Designing a minibinder against a Sphingomonas DUF4440 protein

How can a small helical protein grip a surface that is oily in some places and charged in others? That is the problem posed by this site on a DUF4440 domain-containing protein from an unclassified Sphingomonas. Its strands and helices mix aromatic and aliphatic side chains with acids and bases, and a polar group stripped of water generally needs a new partner. All structures and outcomes here come from computer predictions of the interface, not from measurements.

Target sequence: MAKAPEAATPGKKILGDEPASSPSAIAAKETVDRYFSFIRAGDYDKAYVLWGDRGGDTRGTLKTFSDGFKIYSVFEPVTGEPTAIKMTDGKQYILVTATIDVKNRKKGTTAHREGVVMLRRSADPTETDPEKKEWRIWGVDIRVKN

Starting binder, a 66-residue minibinder: SSSSTEKILEKIRKFLGQPPLSDEDEEEREKERKKLREELINFDPEAFPLFYLFFQLFFVREPEKQ

Predicted complex (target, then binder):
């Protein structure tokens, strides 16, 4: 027999669309900060699992992921501001802007990159996998400005 | 029923799921981005719930200089 929904208890939140100023949007920005911090520190295994599907959403292995960053002798990221959160099909999605100044180790060339990091998380209150309830990176498009 | 929506979503996921690209690939990546933008603008926003988020991604420019 299905139990009637209880009134929301203190501390339990039903997720949906949220403004950019929300604590959840700020938490997504903080996730991107941690991601860039891990990359800057060379902690690539920790950065890798901040992508969804425990890193699988990179569409590559930890090795191919980490090798991509090792081409840079300078990696100076700046996390920007989050957008509003949009919910669809039981998941929340958000963009966080970012810039990265890089220097190629072999070529010595520099570039300024700008773009976005896209994150998502499950908003399904019945979700039992704690990893799926955390903000995880779903995509990145940070392009050369100059 | 939603086959075309699923197809463009998968293309966008493939584009976004790539690791950081070398500077050498930027021209080809920009061509792919332009192609995705053209496909995206042909979708009905009501039929594609993430339309506006992807629109921000692909059509967001520097803040106006004004």
């Amino acid at each position: 027999m299905a139990k009637a929904p209880e009134a929301a208890t203190p501390g339990k939140k039903i997720l949906g669309d949220e403004p950019a100023s929300s604590p959840s949007a700020i938490a997504a920005k903080e996730t991107v900060d941690r991601y860039f911090s891990f990359i800057r520190a060379g902690d690539y295994d920790k950065a890798y699992v901040l992508w969804g599907d425990r890193g699988g959403d990179t569409r590559g292995t930890l090795k191919t992921f980490s090798d991509g960053f090792k081409i840079y002798s300078v990696f100076e990221p700046v996390t920007g501001e989050p957008t509003a959160i949009k919910m669809t099909d039981g998941k929340q999605y958000i963009l966080v802007t970012a810039t990265i100044d890089v220097k190629n180790r072999k070529k010595g060339t520099t570039a300024h990159r700008e773009g976005v990091v896209m994150l998502r998380r499950s908003a399904d209150p019945t979700e039992t996998d704690p990893e799926k309830k955390e903000w995880r990176i779903w995509g990145v498009d940070i392009r050369v400005k100059n | 029923s939603s086959s075309s929506t699923e197809k463009i979503l998968e293309k966008i996921r493939k584009f976004l799921g790539q690791p950081p690209l070398s500077d050498e690939d930027e021209e080809e990546r920009e061509k792919e981005r332009k192609k995705l933008r053209e496909e995206l603008i042909n979708f009905d926003p009501e039929a594609f719930p993430l339309f506006y988020l992807f629109f921000q991604l692909f059509f967001v420019r520097e803040p106006e200089k004004q």

Each design makes one or two swaps in the binder and is compared with the best design so far.

Does L57Y, in the binder's third helix, leave the target bound more firmly in the prediction?

Result: No, less firmly. Binder Leu57 rests against target Val116. With the larger, more polar tyrosine, the complex cannot be modelled reliably, so contacts offer no explanation. The starting binder stays.

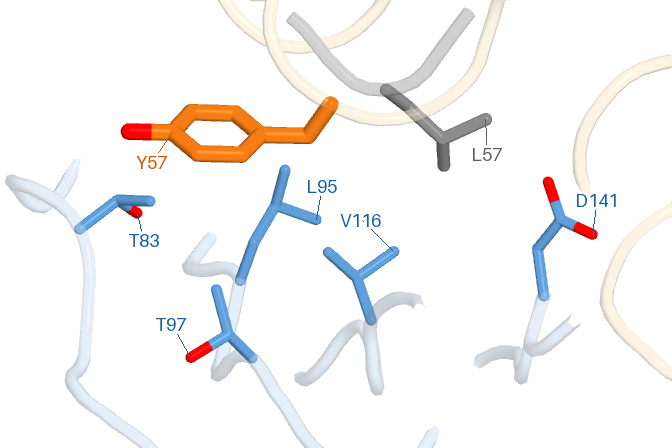
L57Y near target Leu95, Val116 and Asp141, with the old side chain gray, the new one orange and target residues blue. Here and below, any dashes link polar atoms that lie close in one sampled model; a bond that most other predictions lack is treated as absent in the text.

Would T5V in the first helix and P20L in the following loop tighten or loosen the predicted grip?

Result: Tighten it, and both swaps are kept. Neither Thr5 nor Val5 holds a lasting contact with the target. Pro20 has none either, but Leu20 nestles against target Phe69, Tyr72 and Arg113, while binder Pro19 gains target Trp51, Thr58 and Phe65. Seating the loop on an aromatic patch is the likely benefit, though neither swap is tested alone.

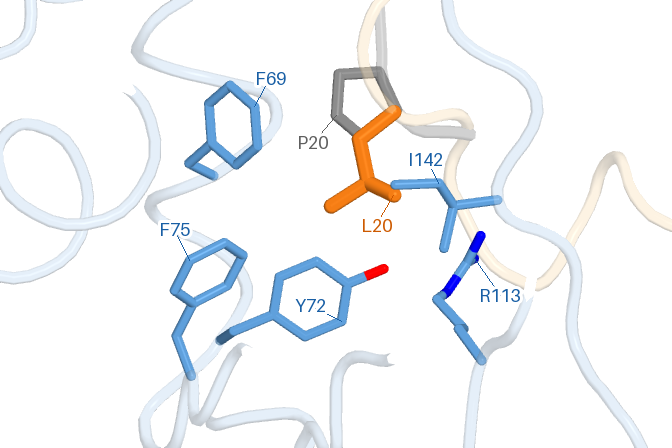
P20L with target Phe69, Tyr72, Phe75 and Arg113.

Is predicted binding gained or reduced with F58S, in the third helix?

Result: Reduced, so Phe58 stays. It makes no persistent target contact, and serine only grazes target Val116, Asp141 and Arg143. However, binder Pro49 and Leu50 leave target Thr88, and binder Leu53 trades target Tyr93 for Thr83. The ring may help position its helix.

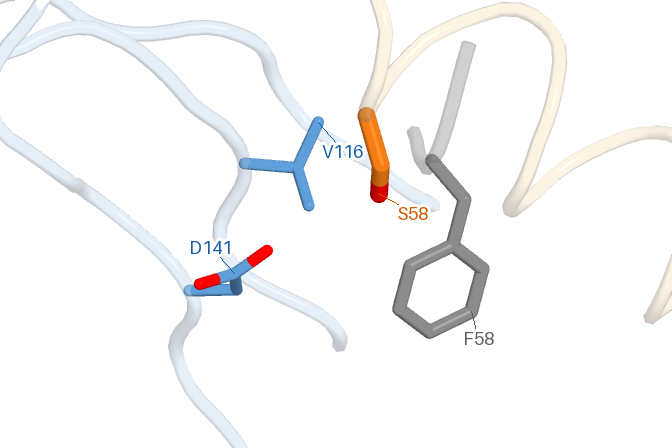
F58S near target Val116 and Asp141, with the old binder laid onto the new pose.

Do K14W in the first helix and R33N in the second give a firmer modelled hold?

Result: No, a far weaker one, and both are dropped. Binder Lys14 only brushes target Arg59, whereas binder Arg33 forms a salt bridge with target Asp141 and lies against Arg143 despite their shared charge. Asparagine cannot supply that bridge, but the new complex is too uncertain to read, and the tryptophan could also be responsible.

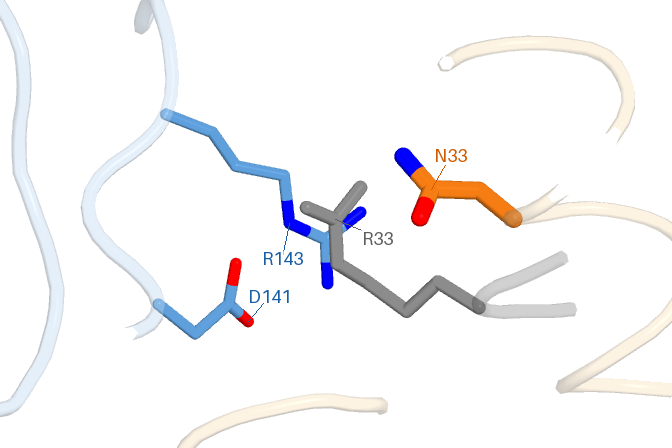
R33N with target Asp141 and Arg143.

Would G17S, in the first helix, tighten or loosen the computed grip?

Result: Tighten it, and the swap is carried forward. Binder Gly17 merely skims target Trp51, Asp57, Thr58, Arg59 and Trp138. Serine settles against Arg59, suggesting that a small polar side chain fills space that glycine leaves empty.

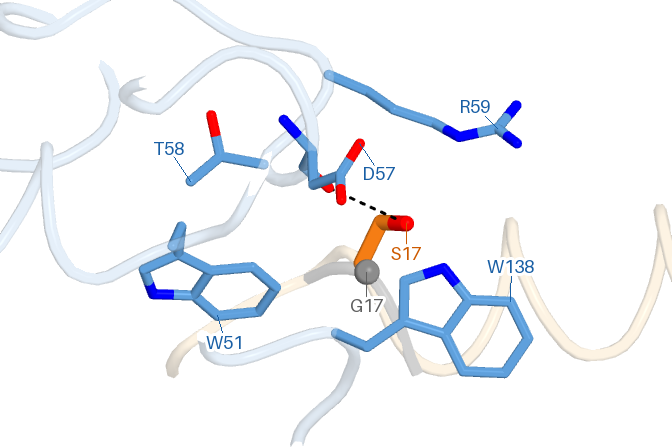
G17S among target Trp51, Asp57, Thr58, Arg59 and Trp138.

Is predicted binding gained or reduced with L57Y in this updated binder?

Result: Reduced, so Leu57 remains. Here the leucine touches target Leu95 and Val116. Tyrosine keeps Val116 and hydrogen-bonds to target Asp141 but gives up Leu95, while binder Leu16 gains target Met118. The new bond apparently does not repay the loss of leucine's nonpolar fit.

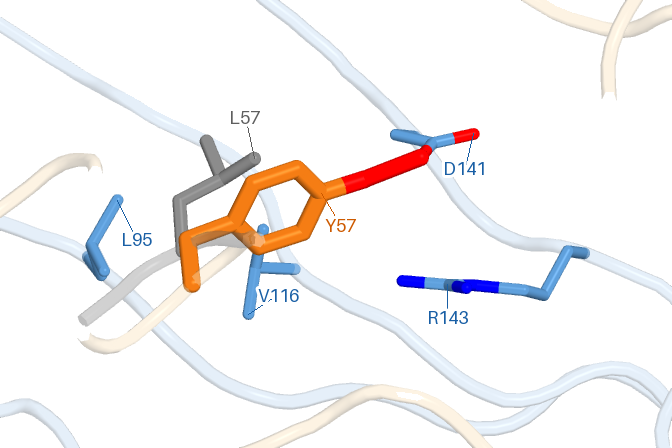
L57Y with target Leu95, Val116, Asp141 and Arg143.

Is the target expected to be held more firmly with S17K in the first helix and R29S in the second?

Result: No, far less firmly, and neither is kept. Binder Arg29 bridges to target Asp141 and hydrogen-bonds to the Val140 backbone; serine does neither and lies against Arg143. Lys17 leaves target Arg59 for the similarly positive Arg143 and takes over binder Leu16's backbone bond to Val140. The binder sits differently, pulling its Leu20 off target Phe69 and Tyr72. Either swap could drive the disruption.

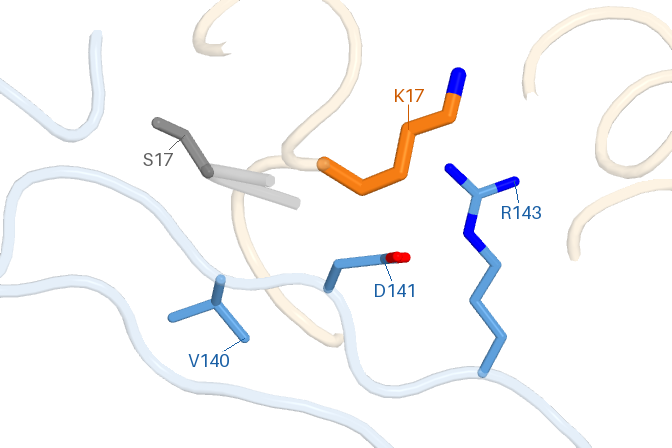
S17K near target Val140, Asp141 and Arg143, with the old binder laid onto the new pose.

Would R61D, in the loop after the third helix, tighten or loosen the modelled grip?

Result: Tighten it, making this the best design so far. Binder Arg61 leans on target Thr97 and Val116, while aspartate forms salt bridges with target Arg143 and Lys145. That pairing seems to outweigh the nearby negative charge of target Glu114, along with losing binder Arg13's bridge to target Asp57 and the binder's contacts with target Thr88.

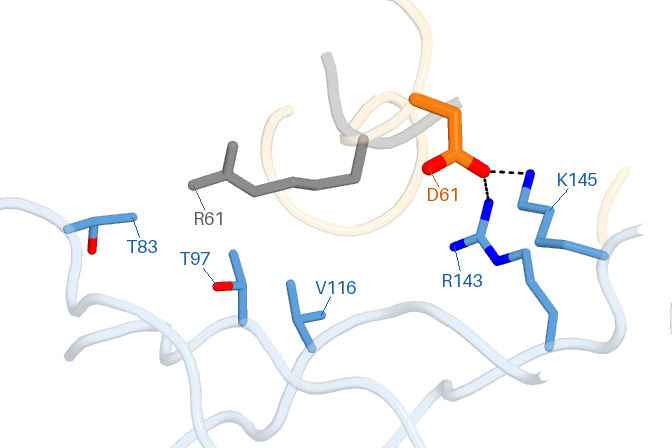
R61D with target Thr97, Val116, Arg143 and Lys145.

Is computed binding gained or reduced with Q18L in the first loop and E26Y in the second helix?

Result: Greatly reduced, and both are discarded. Glutamine and leucine at binder position 18 each just graze target Val140. Tyr26 keeps contact with target Val144 and bonds to its backbone, but loses Glu26's salt bridge to target Arg113 and its contact with Arg143. Binder Arg29 also releases the target's Val140 backbone. Removing an acid from these basic surroundings may hurt, though Q18L could share the blame.

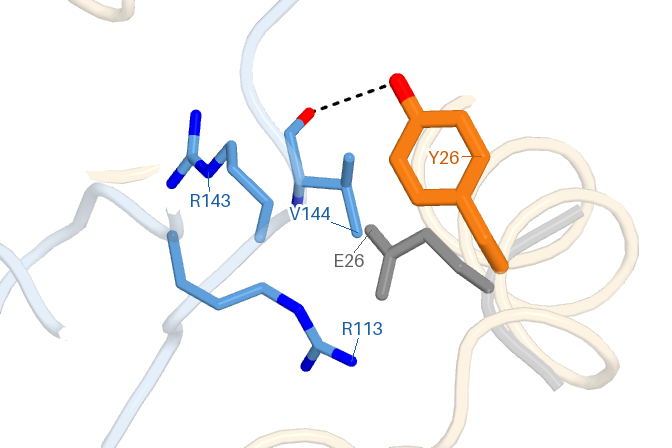
E26Y with target Arg113, Arg143 and Val144.

Does L53D, in the third helix, leave the target more firmly bound in the model?

Result: No, far less firmly, so Leu53 stays. The leucine fits against target Tyr93, Leu95 and Met118, whereas aspartate hardly reaches target Lys86. The binder repositions, and its Leu50 and Phe54 lose target Trp138. A charge is probably too costly to bury in this oily patch.

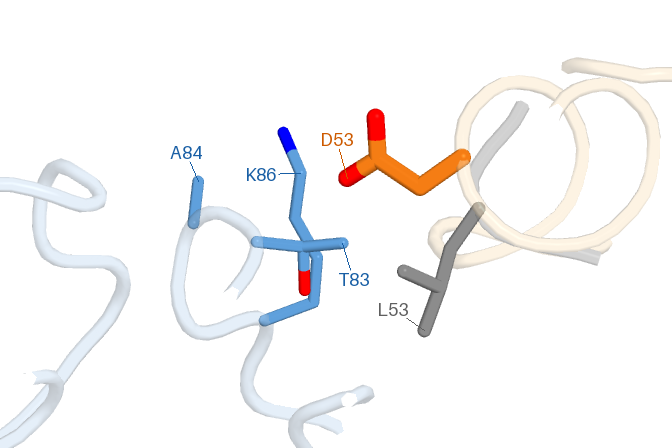
L53D near target Thr83, Ala84 and Lys86, with the old binder laid onto the new pose.

Would L20F and V60T, in separate loops, tighten or loosen the predicted grip?

Result: Loosen it, and neither is retained. Like Leu20, Phe20 touches target Phe69, Tyr72 and Arg113, but it exchanges Phe75 for Ile100. Thr60 loses Val60's contact with target Val116. The bulkier ring, the more polar threonine or both may fit less well.

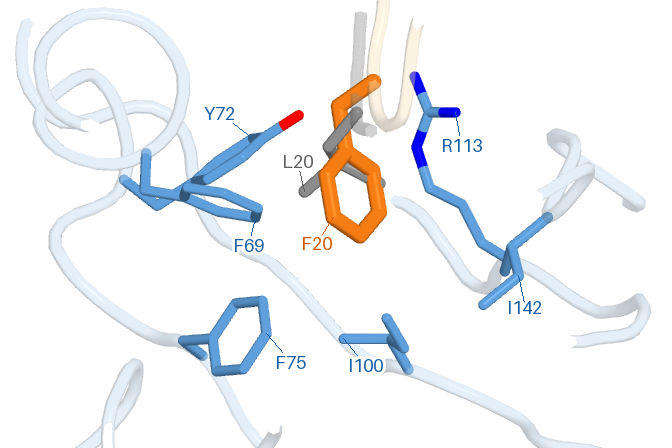
L20F with target Phe69, Tyr72, Phe75, Ile100 and Arg113.

Is modelled binding gained or reduced with D23E, in the second helix?

Result: Neither; it is essentially unchanged, and Asp23 stays. Both acids pair with target Arg113. The longer glutamate adds a hydrogen bond to target Tyr72 and touches Ala111, and binder Leu50 regains target Thr88, but binder Leu20 loses target Phe75. These changes may cancel.

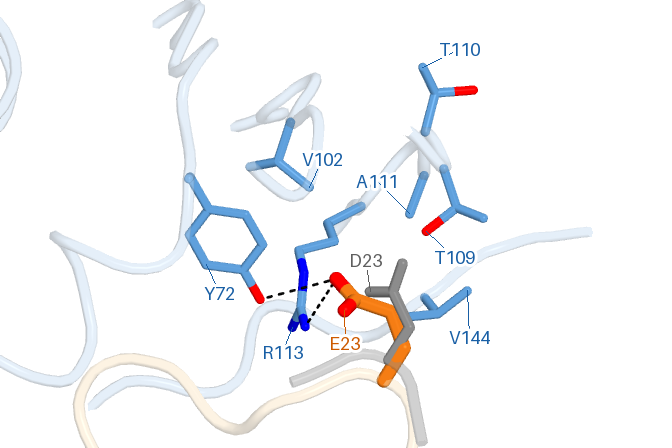
D23E with target Tyr72, Ala111 and Arg113.

Is the target predicted to be bound more firmly with E10L, in the first helix?

Result: No, about as firmly, so Glu10 remains. Its salt bridge to target Arg59 disappears, and leucine finds no regular partner. Binder Arg13 also ceases to sit near Arg59, so relief from repulsion may offset the loss.

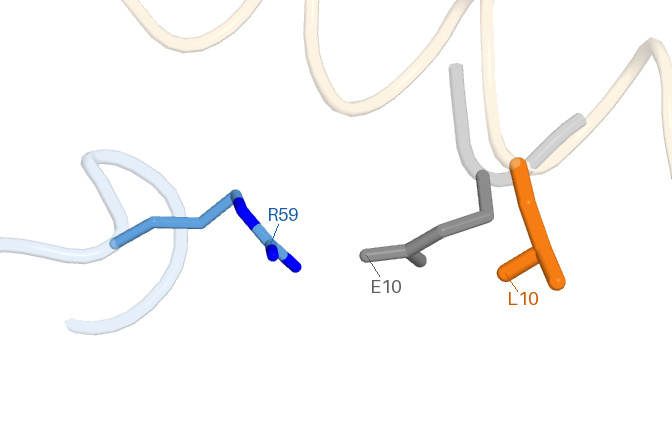
E10L beside target Arg59.

Would L21P, in the first loop, tighten or loosen the computed grip?

Result: Tighten it, and the swap is kept. Binder Leu21 makes backbone hydrogen bonds to target Tyr72 and Arg113; proline retains only the Arg113 bond. Binder Asp23 now bonds to Tyr72 and touches target Val144, and binder Pro19 gains target Thr58, although binder Arg29 loses its bond to the target's Val140 backbone. Proline may stiffen the loop in a shape that suits its neighbours.

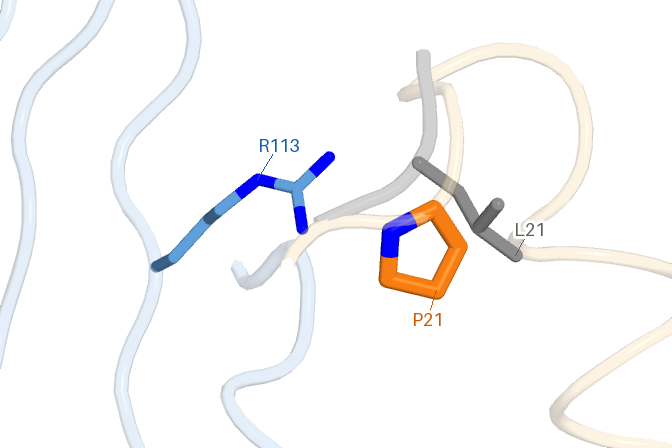
L21P beside target Arg113.

Is predicted binding gained or reduced with R13N, in the first helix?

Result: Reduced, so Arg13 stays. The arginine lies along target Trp138 and bonds to its backbone, despite the positive target Arg59 nearby. Asparagine still touches Trp138 but bonds to Arg59 instead. Binder Pro19, Glu26 and Leu50 also lose interactions with target Thr58, Val144 and Trp138, respectively. Arginine's reach seems worth the repulsion.

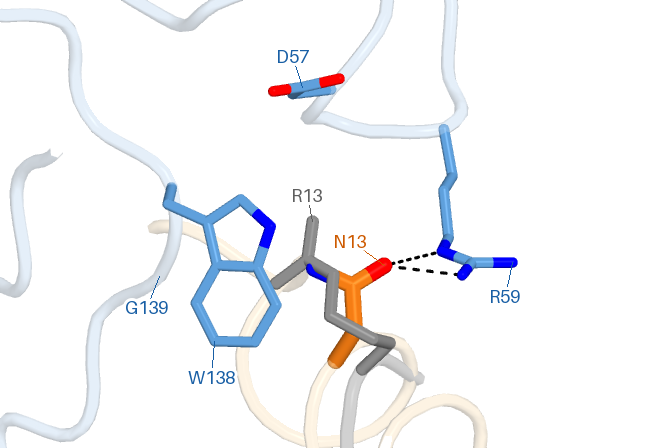
R13N with target Asp57, Arg59, Trp138 and Gly139.

Do E26Q in the second helix and L53D in the third give a firmer predicted hold?

Result: No, a much weaker one, and both are dropped. Gln26 preserves Glu26's interactions with target Val144 but loses Arg143. Asp53 abandons Leu53's contacts with target Lys86 and Tyr93 and finds no replacement. Since L53D alone causes a large predicted loss in an earlier design, it could account for this one, leaving the effect of E26Q unclear.

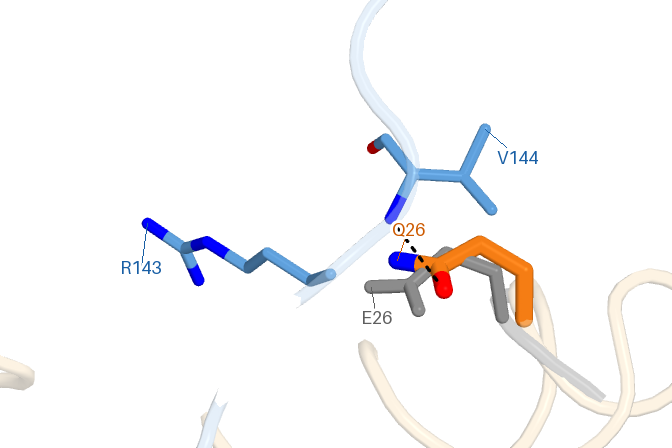
E26Q with target Arg143 and Val144.

The best design overall carries T5V, G17S, P20L, L21P and R61D. It is predicted to bind far better than the starting binder, and its interface is modelled with confidence.

Final sequence: SSSSVEKILEKIRKFLSQPLPSDEDEEEREKERKKLREELINFDPEAFPLFYLFFQLFFVDEPEKQ

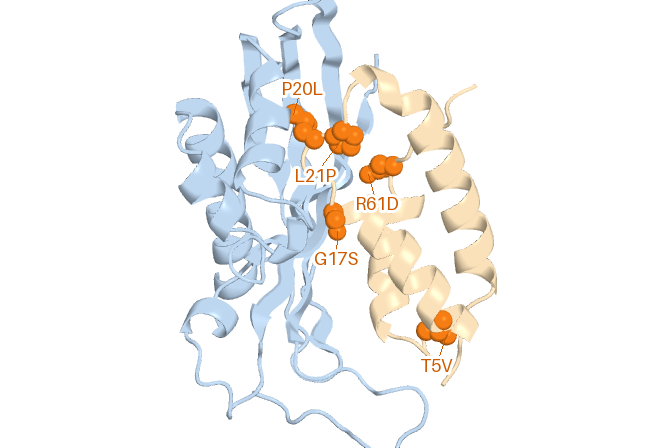
The final complex, with the target pale blue, the binder pale orange and side chains that differ from the start as orange spheres.

What does this target want from a binder? The predictions favor nonpolar side chains on its oily patches. Binder Pro19 and Leu20 cover the aromatic surface around target Phe65, Phe69 and Tyr72, with proline preferred next door at 21. Binder Leu50, Leu53, Phe54 and Leu57 cover target Tyr93, Leu95, Val116, Met118 and Trp138, and Phe58 seems to help indirectly.

Among the polar positions, the models favor a small serine at binder position 17 and a long arginine at 13, alongside Leu16's backbone bond to target Val140. Binder Arg29 and Arg33 pair with target Asp141, and Glu26 lies against target Arg143, though none is tested alone. Either acid at binder position 23 suits target Arg113, while the charge at 10 appears dispensable. Aspartate is favored at 61, although the salt bridges it first makes are not evident in the final model.

The predictions argue against aspartate at binder position 53, tyrosine at 57, serine at 58 and asparagine at 13, and against trading a good nonpolar fit for an extra hydrogen bond.